# Editing a minibinder against a STAS domain-containing protein

The binder covers a small patch on a STAS domain-containing protein from Bacillaceae. Part of that surface is helical, with two valines and a methionine near a glutamine and an arginine. The rest is a loop leading into another helix, offering backbone groups and a mix of nonpolar and polar side chains.

Target sequence: MAKIENMTDNGGYVIDVKVTSKTVYMNVVGAFTPDQADKFHQDYEKQIGSISTIDYVLQVDCKDMKVINQEMTPKLTQSFELYKKSGFKKIEFLINNNVVIKMQLNRIAKTVDLPNYEIIGA

Starting minibinder, 68 residues: NLSPKEEEKETERGLKKFLRKVMAKMKAKGLEGKLLEEGVDEWIRNNISVGEEDLKIIRKVLKKLLAQ

Backbone model:
Amino acid sequence: MAKIENMTDNGGYVIDVKVTSKTVYMNVVGAFTPDQADKFHQDYEKQIGSISTIDYVLQVDCKDMKVINQEMTPKLTQSFELYKKSGFKKIEFLINNNVVIKMQLNRIAKTVDLPNYEIIGA
Amino acid sequence: NLSPKEEEKETERGLKKFLRKVMAKMKAKGLEGKLLEEGVDEWIRNNISVGEEDLKIIRKVLKKLLAQ
């Protein structure tokens, strides 16, 4: 399955469905604009629409993500709602040992009651 | 694996590291003392999305750093 890449100087994403390892690998970099967040949600749904997500692990690589400001909180919450709705076997957030990012991810995960997630530091 | 108390101390350590970076930004703008504390708090509220419980924890750690 072809991966989707949408990178700009300020940030972007990769969505890579790895059928052999049954992993959806996503890399989230920098800071999204609202338009990039909307495009990300569209591309996410396109990529997972052809797989049986219950058999897959979702890996969200946040190691190069910037801390989230208040303007973008609704978009991140919407992303987490999509992850919850998708029904993955497990959701892994990969971070560099950044406590503020960890606090933000945990807060949003709790807000949407995200199941079966883990935040993994480096 | 860390116990709950050890995780709490690790979180405090990470927050101190983050807060020292913000303090450096505010000091570079010439803020000191009470104005430094207020500047850091304002920067966080305006630039970082955190909940009320997290903000209380951050403010507590900030006061500890400023008391050093």
């Amino acid at each position: 399955m072809a991966k989707i890449e949408n990178m700009t100087d300020n940030g972007g994403y990769v969505i890579d469905v790895k059928v052999t390892s049954k992993t959806v690998y996503m890399n989230v970099v920098g800071a999204f604009t609202p338009d990039q967040a909307d495009k990300f949600h569209q591309d996410y749904e396109k990529q997972i629409g052809s797989i049986s997500t219950i058999d897959y692990v979702l890996q969200v690589d946040c190691k190069d993500m910037k801390v989230i400001n208040q303007e973008m909180t609704p978009k991140l919450t919407q992303s987490f709602e999509l992850y919850k709705k998708s029904g993955f076997k497990k959701i892994e957030f990969l971070i560099n040992n950044n406590v503020v990012i960890k606090m933000q991810l945990n807060r949003i995960a709790k807000t949407v009651d995200l199941p079966n997630y883990e935040i993994i530091g480096a | 694996n860390l116990s709950p108390k050890e995780e709490e101390k690790e979180t405090e350590r990470g927050l101190k590291k983050f807060l020292r970076k913000v303090m450096a930004k505010m000091k570079a703008k010439g803020l000191e003392g009470k104005l430094l504390e207020e500047g850091v708090d304002e920067w966080i509220r305006n630039n970082i999305s955190v909940g009320e419980e997290d903000l209380k924890i951050i403010r507590k750690v900030l006061k500890k750093l400023l008391a050093q």

At the start, Leu15 and Phe18 in the binder's first helix cover target Val99, Val100 and Met103. Arg45 in its second helix reaches target Gln70, the following loop lays Ile48 and Ser49 against the target's loop, and Asp54 in its third helix rests on target Met103.

All structures here are predictions, and every effect on binding is computed from them rather than measured. Each variant is made from and compared with the incumbent, the best design so far.

1. What does N46L do in the binder's second helix? Asn46 has no steady contact with the target. Result: Computed binding is about the same, and the edit is left behind. The leucine only grazes target Gln70, probably too lightly to matter.

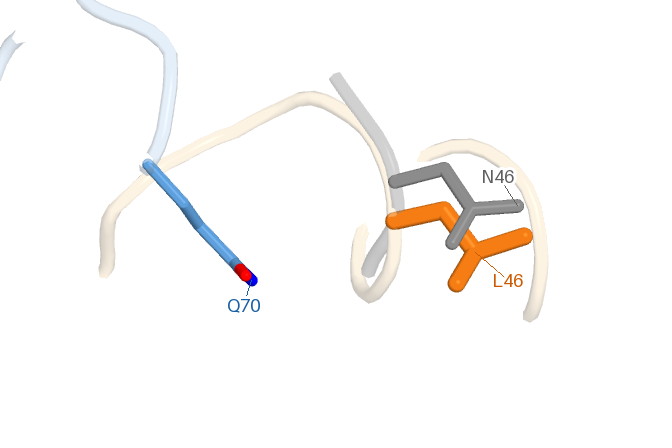
N46L beside target Gln70, with the old side chain gray, the new one orange and the target's residues blue. In every panel, a dashed line is a polar contact in that particular model; the text follows the consensus of the predictions, so the two can differ.

2. How does L15R fare in the first helix? Binder Leu15 packs against target Val99 and Met103. Result: The variant is predicted to bind more weakly and is dropped. It has no reliable modelled position on the target, plausibly because a charged group is costly to bury against nonpolar side chains.

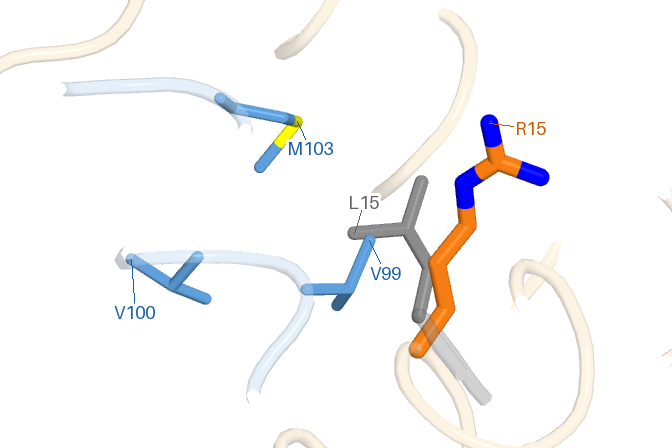
L15R with target Val99, Val100 and Met103.

3. What happens with I58Y in the third helix? Binder Ile58 just brushes target Met103. Result: Computed binding goes up sharply, making this the incumbent. Tyr58 packs against that methionine, while binder Ser49 loses its packing with target Asn69. The larger ring seems to span a gap that isoleucine leaves open.

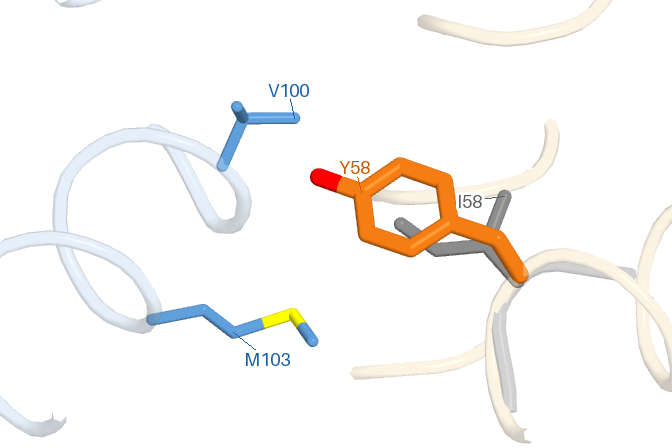
I58Y with target Val100 and Met103.

4. What does S49D do in the binder's loop? Ser49 packs against target Ile68 and pairs backbones with it, hydrogen-bonds to target Thr73 and Arg107, and has a backbone hydrogen bond to target Gln104. Result: Predicted binding holds level, so serine stays. Aspartate keeps the backbone pairing and the bonds to Thr73 and Gln104, and forms a salt bridge with Arg107. It appears to be another short, polar way of doing the same job.

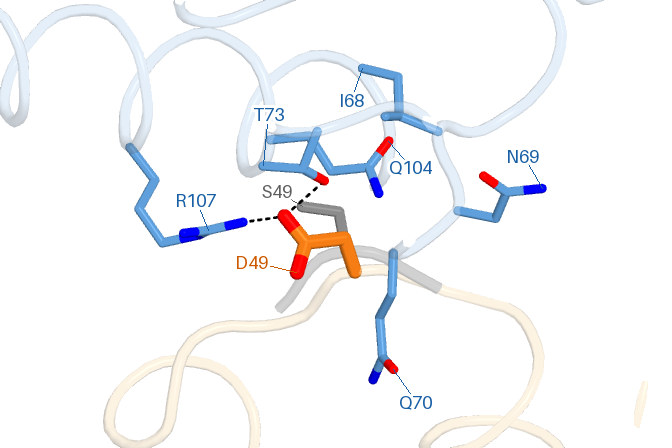
S49D among target Ile68, Asn69, Gln70, Thr73, Gln104 and Arg107.

5. What follows from R45D, a charge reversal in the second helix? In the incumbent, binder Arg45 only skims target Gln70. Result: The edit is predicted to diminish binding and is not kept. Asp45 makes a backbone hydrogen bond to Gln70, and binder Glu53 and Asp54 gain salt bridges with target Arg107. These added contacts do not explain the decline.

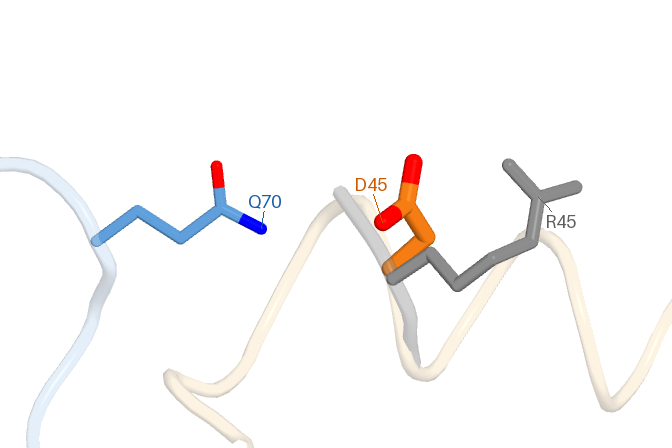
R45D beside target Gln70.

6. How does F18K play out in the first helix? Binder Phe18 rests on target Val100. Result: Computed binding goes down steeply, and phenylalanine stays. No dependable bound arrangement emerges, which suggests that a flexible, charged lysine cannot replace the ring as a cover for nonpolar surface.

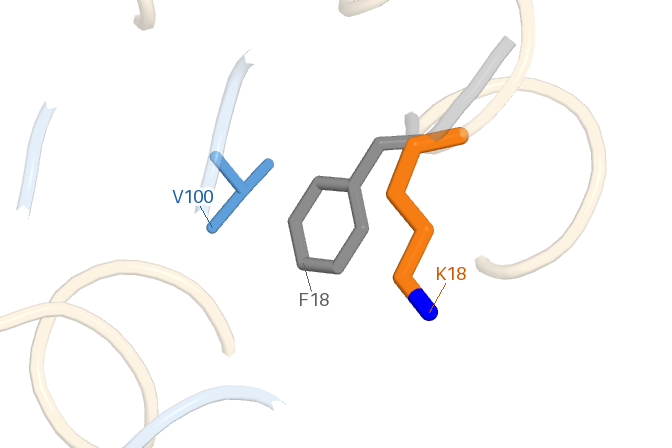
F18K overlaid on the incumbent's pose, with target Val100.

7. What does the charge reversal D54K do in the third helix? Binder Asp54 lies against target Met103. Result: This variant is predicted to bind far more weakly and is discarded. Its placement is uncertain, but repulsion between lysine and the nearby target Arg107 is a reasonable explanation.

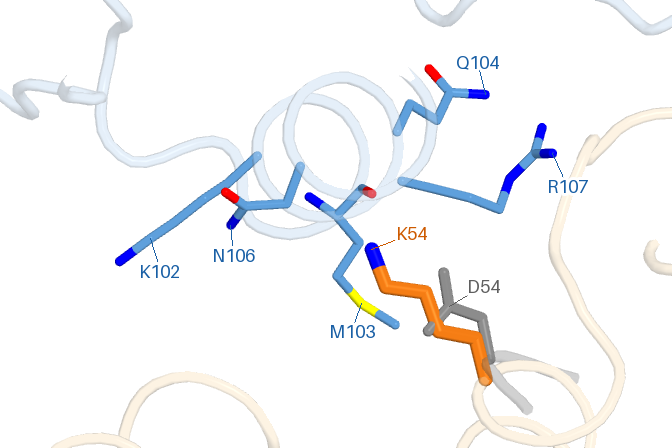
D54K overlaid on the incumbent's pose, with target Lys102, Met103, Gln104, Asn106 and Arg107.

8. What do L15R, S49Q and I57E do together? Binder Leu15 covers target Val99 and Met103, and binder Ser49 bonds to target Ile68, Thr73, Gln104 and Arg107. Ile57, in the binder's third helix, lightly touches the methionine. Result: The trio is predicted to diminish binding greatly and is dropped. The complex cannot be modelled with confidence. L15R is unfavorable alone, and a longer loop residue or a second charge near Met103 may add to the cost.

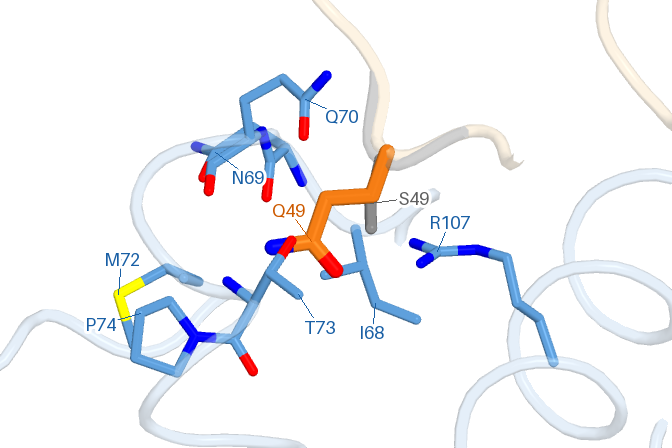
S49Q overlaid on the incumbent's pose, with target Ile68, Asn69, Gln70, Met72, Thr73, Pro74 and Arg107.

9. What comes of D54E, which lengthens the side chain by one carbon? Binder Asp54 packs against target Met103. Result: The variant is predicted to bind more tightly and becomes the incumbent. Glu54 lies against both Met103 and target Arg107, forming a salt bridge with the arginine, so the extra reach probably brings opposite charges together. Binder Ser49 also gains a backbone hydrogen bond to Arg107, while binder Tyr58 stops packing against Met103.

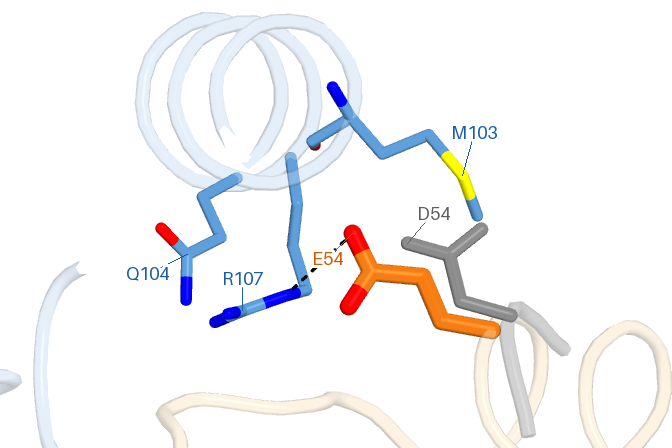
D54E with target Met103, Gln104 and Arg107.

10. How do L15I, S49W and E54Y fare as a set? In the binder, Leu15 covers target Val99 and Met103, Ser49 holds the loop's hydrogen bonds, and Glu54 pairs with target Arg107. Result: Computed binding falls a long way, and none is kept. No trustworthy pose is found. Tryptophan may crowd the serine's site, and tyrosine cannot supply the salt bridge, but the three effects cannot be separated.

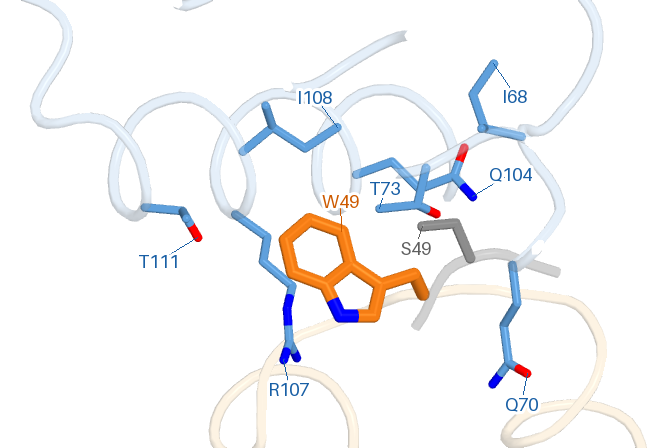
S49W among target Ile68, Gln70, Thr73, Gln104, Arg107, Ile108 and Thr111.

11. What does V50A do in the loop? Binder Val50 has only glancing contact with target Gln70 and Arg107. Result: Computed binding goes down, so the incumbent stands. Alanine grazes the same two residues, and the contacts leave the loss unexplained.

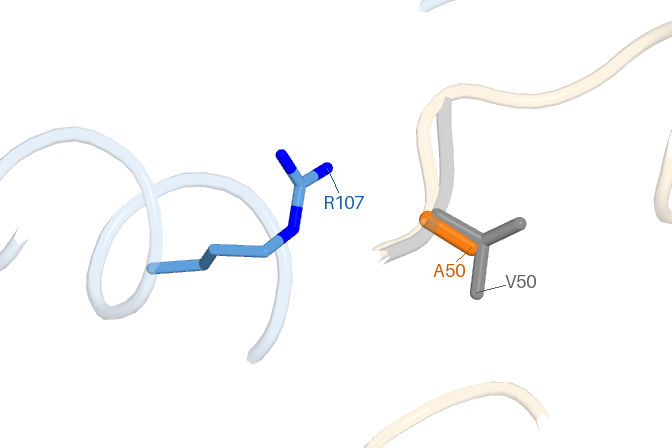
V50A beside target Arg107.

12. What happens when L15F, W43Y and V50S are combined? Binder Leu15 sits on target Val99 and Met103, Trp43 in the second helix has no steady target contact, and binder Val50 skims target Gln70 and Arg107. Result: The combination is predicted to boost binding, and all three edits enter the incumbent. Phe15 covers target Val100 as well as Val99 and Met103, while Tyr43 and Ser50 add no contacts. Elsewhere, binder Phe18 meets target Val67, binder Asn47 pairs backbones with Gln70, and binder Glu53 settles against Met103. Broader nonpolar coverage may help, though no single edit can take the credit.

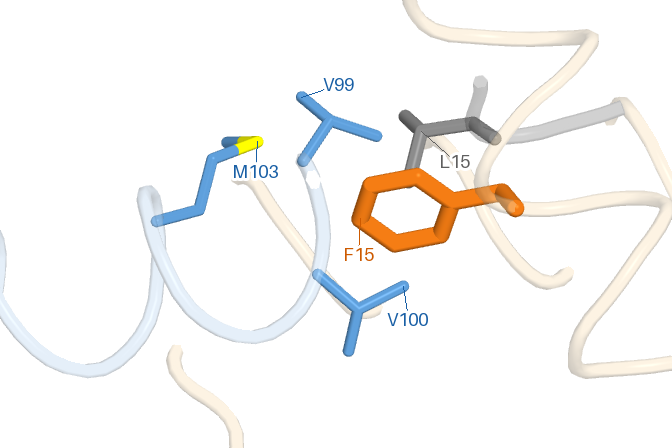
L15F with target Val99, Val100 and Met103.

13. How does T11Y fare in the first helix? Binder Thr11 rests against target Val99. Result: The variant is predicted to bind more weakly, and threonine stays. Tyrosine reaches target Met103 as well as Val99, so the contacts offer no clear cause. Touching more of the target does not guarantee a better prediction.

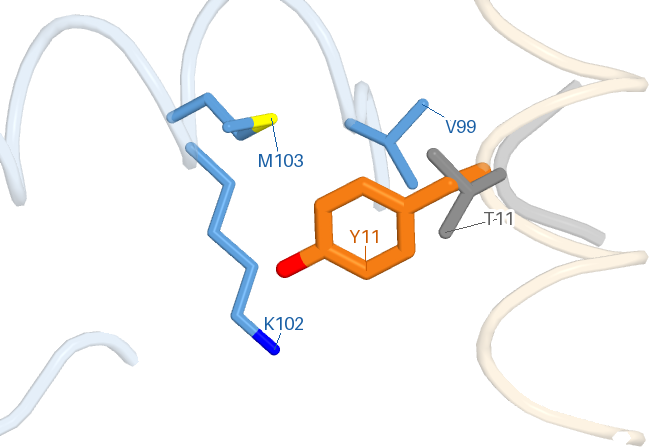
T11Y with target Val99, Lys102 and Met103.

14. What does E54D do in this incumbent? Binder Glu54 packs against target Met103 and Arg107 and forms a salt bridge with the latter. Result: Computed binding drops sharply, so glutamate remains. The binder has no reliable placement, perhaps because the shorter acid reaches the arginine less easily. Earlier designs dock with aspartate here, so the size of the penalty seems to depend on the surrounding sequence.

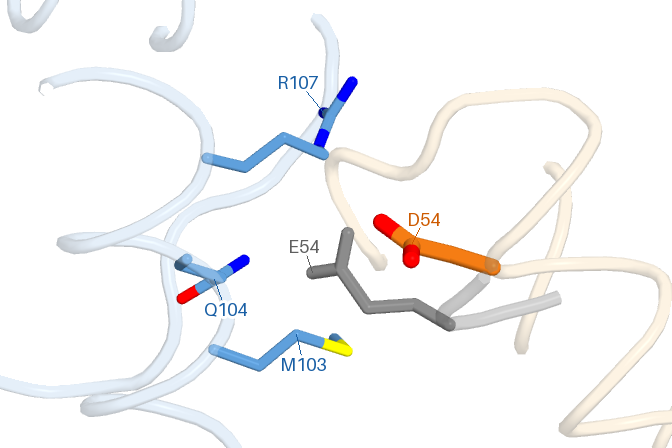
E54D with target Met103, Gln104 and Arg107.

15. What comes of F15Y, which adds a hydroxyl to the ring? Binder Phe15 covers target Val99, Val100 and Met103. Result: Predicted binding is essentially unchanged, and phenylalanine is retained. Tyrosine covers the same residues, suggesting that the ring matters more than its tip.

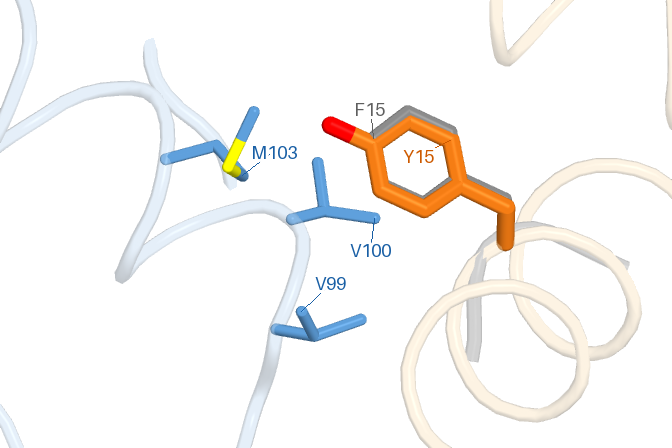
F15Y with target Val99, Val100 and Met103.

16. How does S50T affect the loop? Binder Ser50 brushes target Gln70 and Arg107. Result: The variant is predicted to bind about as tightly, so serine stays. Threonine grazes only the arginine, and its extra methyl apparently matters little at this edge of the interface.

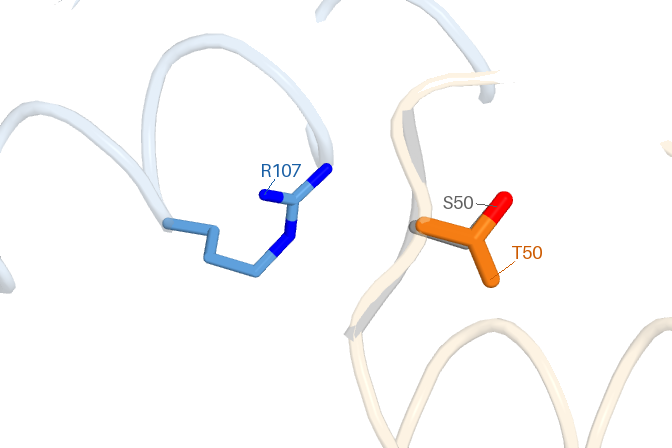
S50T beside target Arg107.

17. What happens when S49A removes a hydroxyl from the loop? Binder Ser49 hydrogen-bonds to target Thr73 and Arg107, alongside backbone bonds to target Ile68, Gln104 and Arg107. Result: The edit is predicted to diminish binding severely and is rejected. No convincing complex emerges. Since aspartate is tolerated in an earlier design, the site likely calls for a short side chain that can form hydrogen bonds.

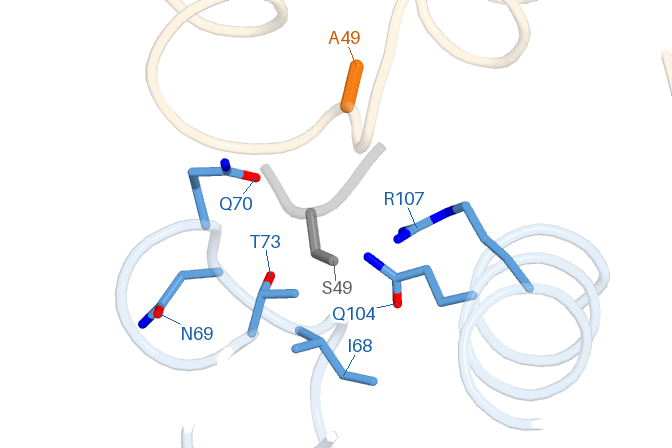
S49A overlaid on the incumbent's pose, with target Ile68, Asn69, Gln70, Thr73, Gln104 and Arg107.

18. What do F15L, I57K and Y58L do together? Binder Phe15 covers target Val99, Val100 and Met103. By now, binder Ile57 packs against Met103 and binder Tyr58 only skims Val100. Result: Computed binding goes down heavily, and the set is dropped. Leu15 packs only against Val99, Lys57 scarcely reaches Met103, and Leu58 has no steady contact. Binder Glu53 also loses its packing with Met103. Thinner coverage of the nonpolar patch is the likely cause, though each edit's share is unknown.

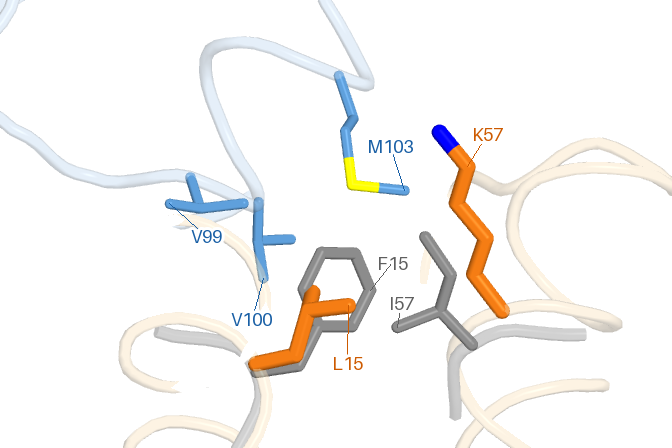
F15L and I57K with target Val99, Val100 and Met103.

19. What does N46H do in the second helix? Binder Asn46 now lightly touches target Gln70. Result: Computed binding stays about level, and the incumbent is unchanged. Histidine makes the same faint contact, as leucine does in variant 1, so this side chain probably contributes little.

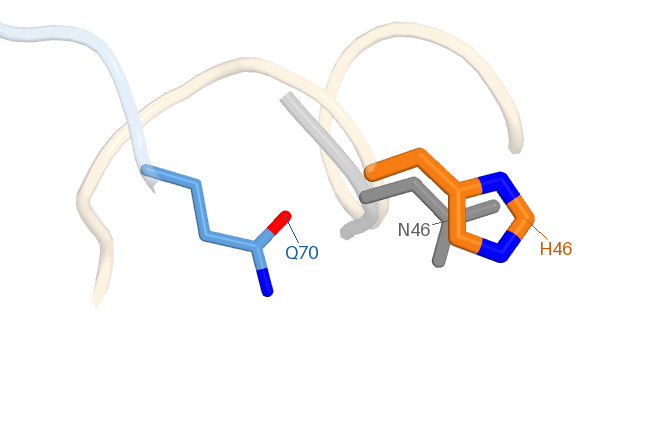
N46H beside target Gln70.

The best design overall is variant 12, which carries L15F, W43Y, V50S, D54E and I58Y. It is predicted to bind far more tightly than the starting design, and its interface is modelled with confidence.

Final sequence: NLSPKEEEKETERGFKKFLRKVMAKMKAKGLEGKLLEEGVDEYIRNNISSGEEELKIYRKVLKKLLAQ

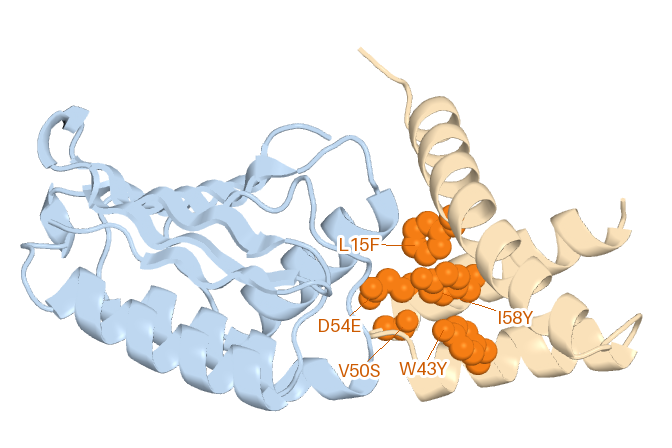
The whole final complex, with the target pale blue, the binder pale orange and side chains that differ from the start as orange spheres.

What does this target want from a binder? The predictions favor nonpolar cover over target Val99, Val100 and Met103, with phenylalanine or tyrosine at binder position 15, supported by Thr11, Glu53 and Ile57. Binder Phe18 and Ile48 extend that cover to target Val67. Tyrosine is strongly favored over isoleucine at binder position 58, although its contact in the final design is slight.

On the polar side, the predictions favor backbone pairing of binder Asn47 and Ser49 with target Gln70 and Ile68, respectively. They also favor a short hydrogen-bonding side chain at binder position 49, serine or aspartate, and a glutamate at 54 that reaches target Arg107. Binder position 46 tolerates both replacements tried, and 50 accepts serine or threonine. The choices to avoid in the binder, according to these predictions, are positive charge at 15, 18 or 54, a return to aspartate at 54, alanine at 49 or 50, aspartate at 45 and tyrosine at 11.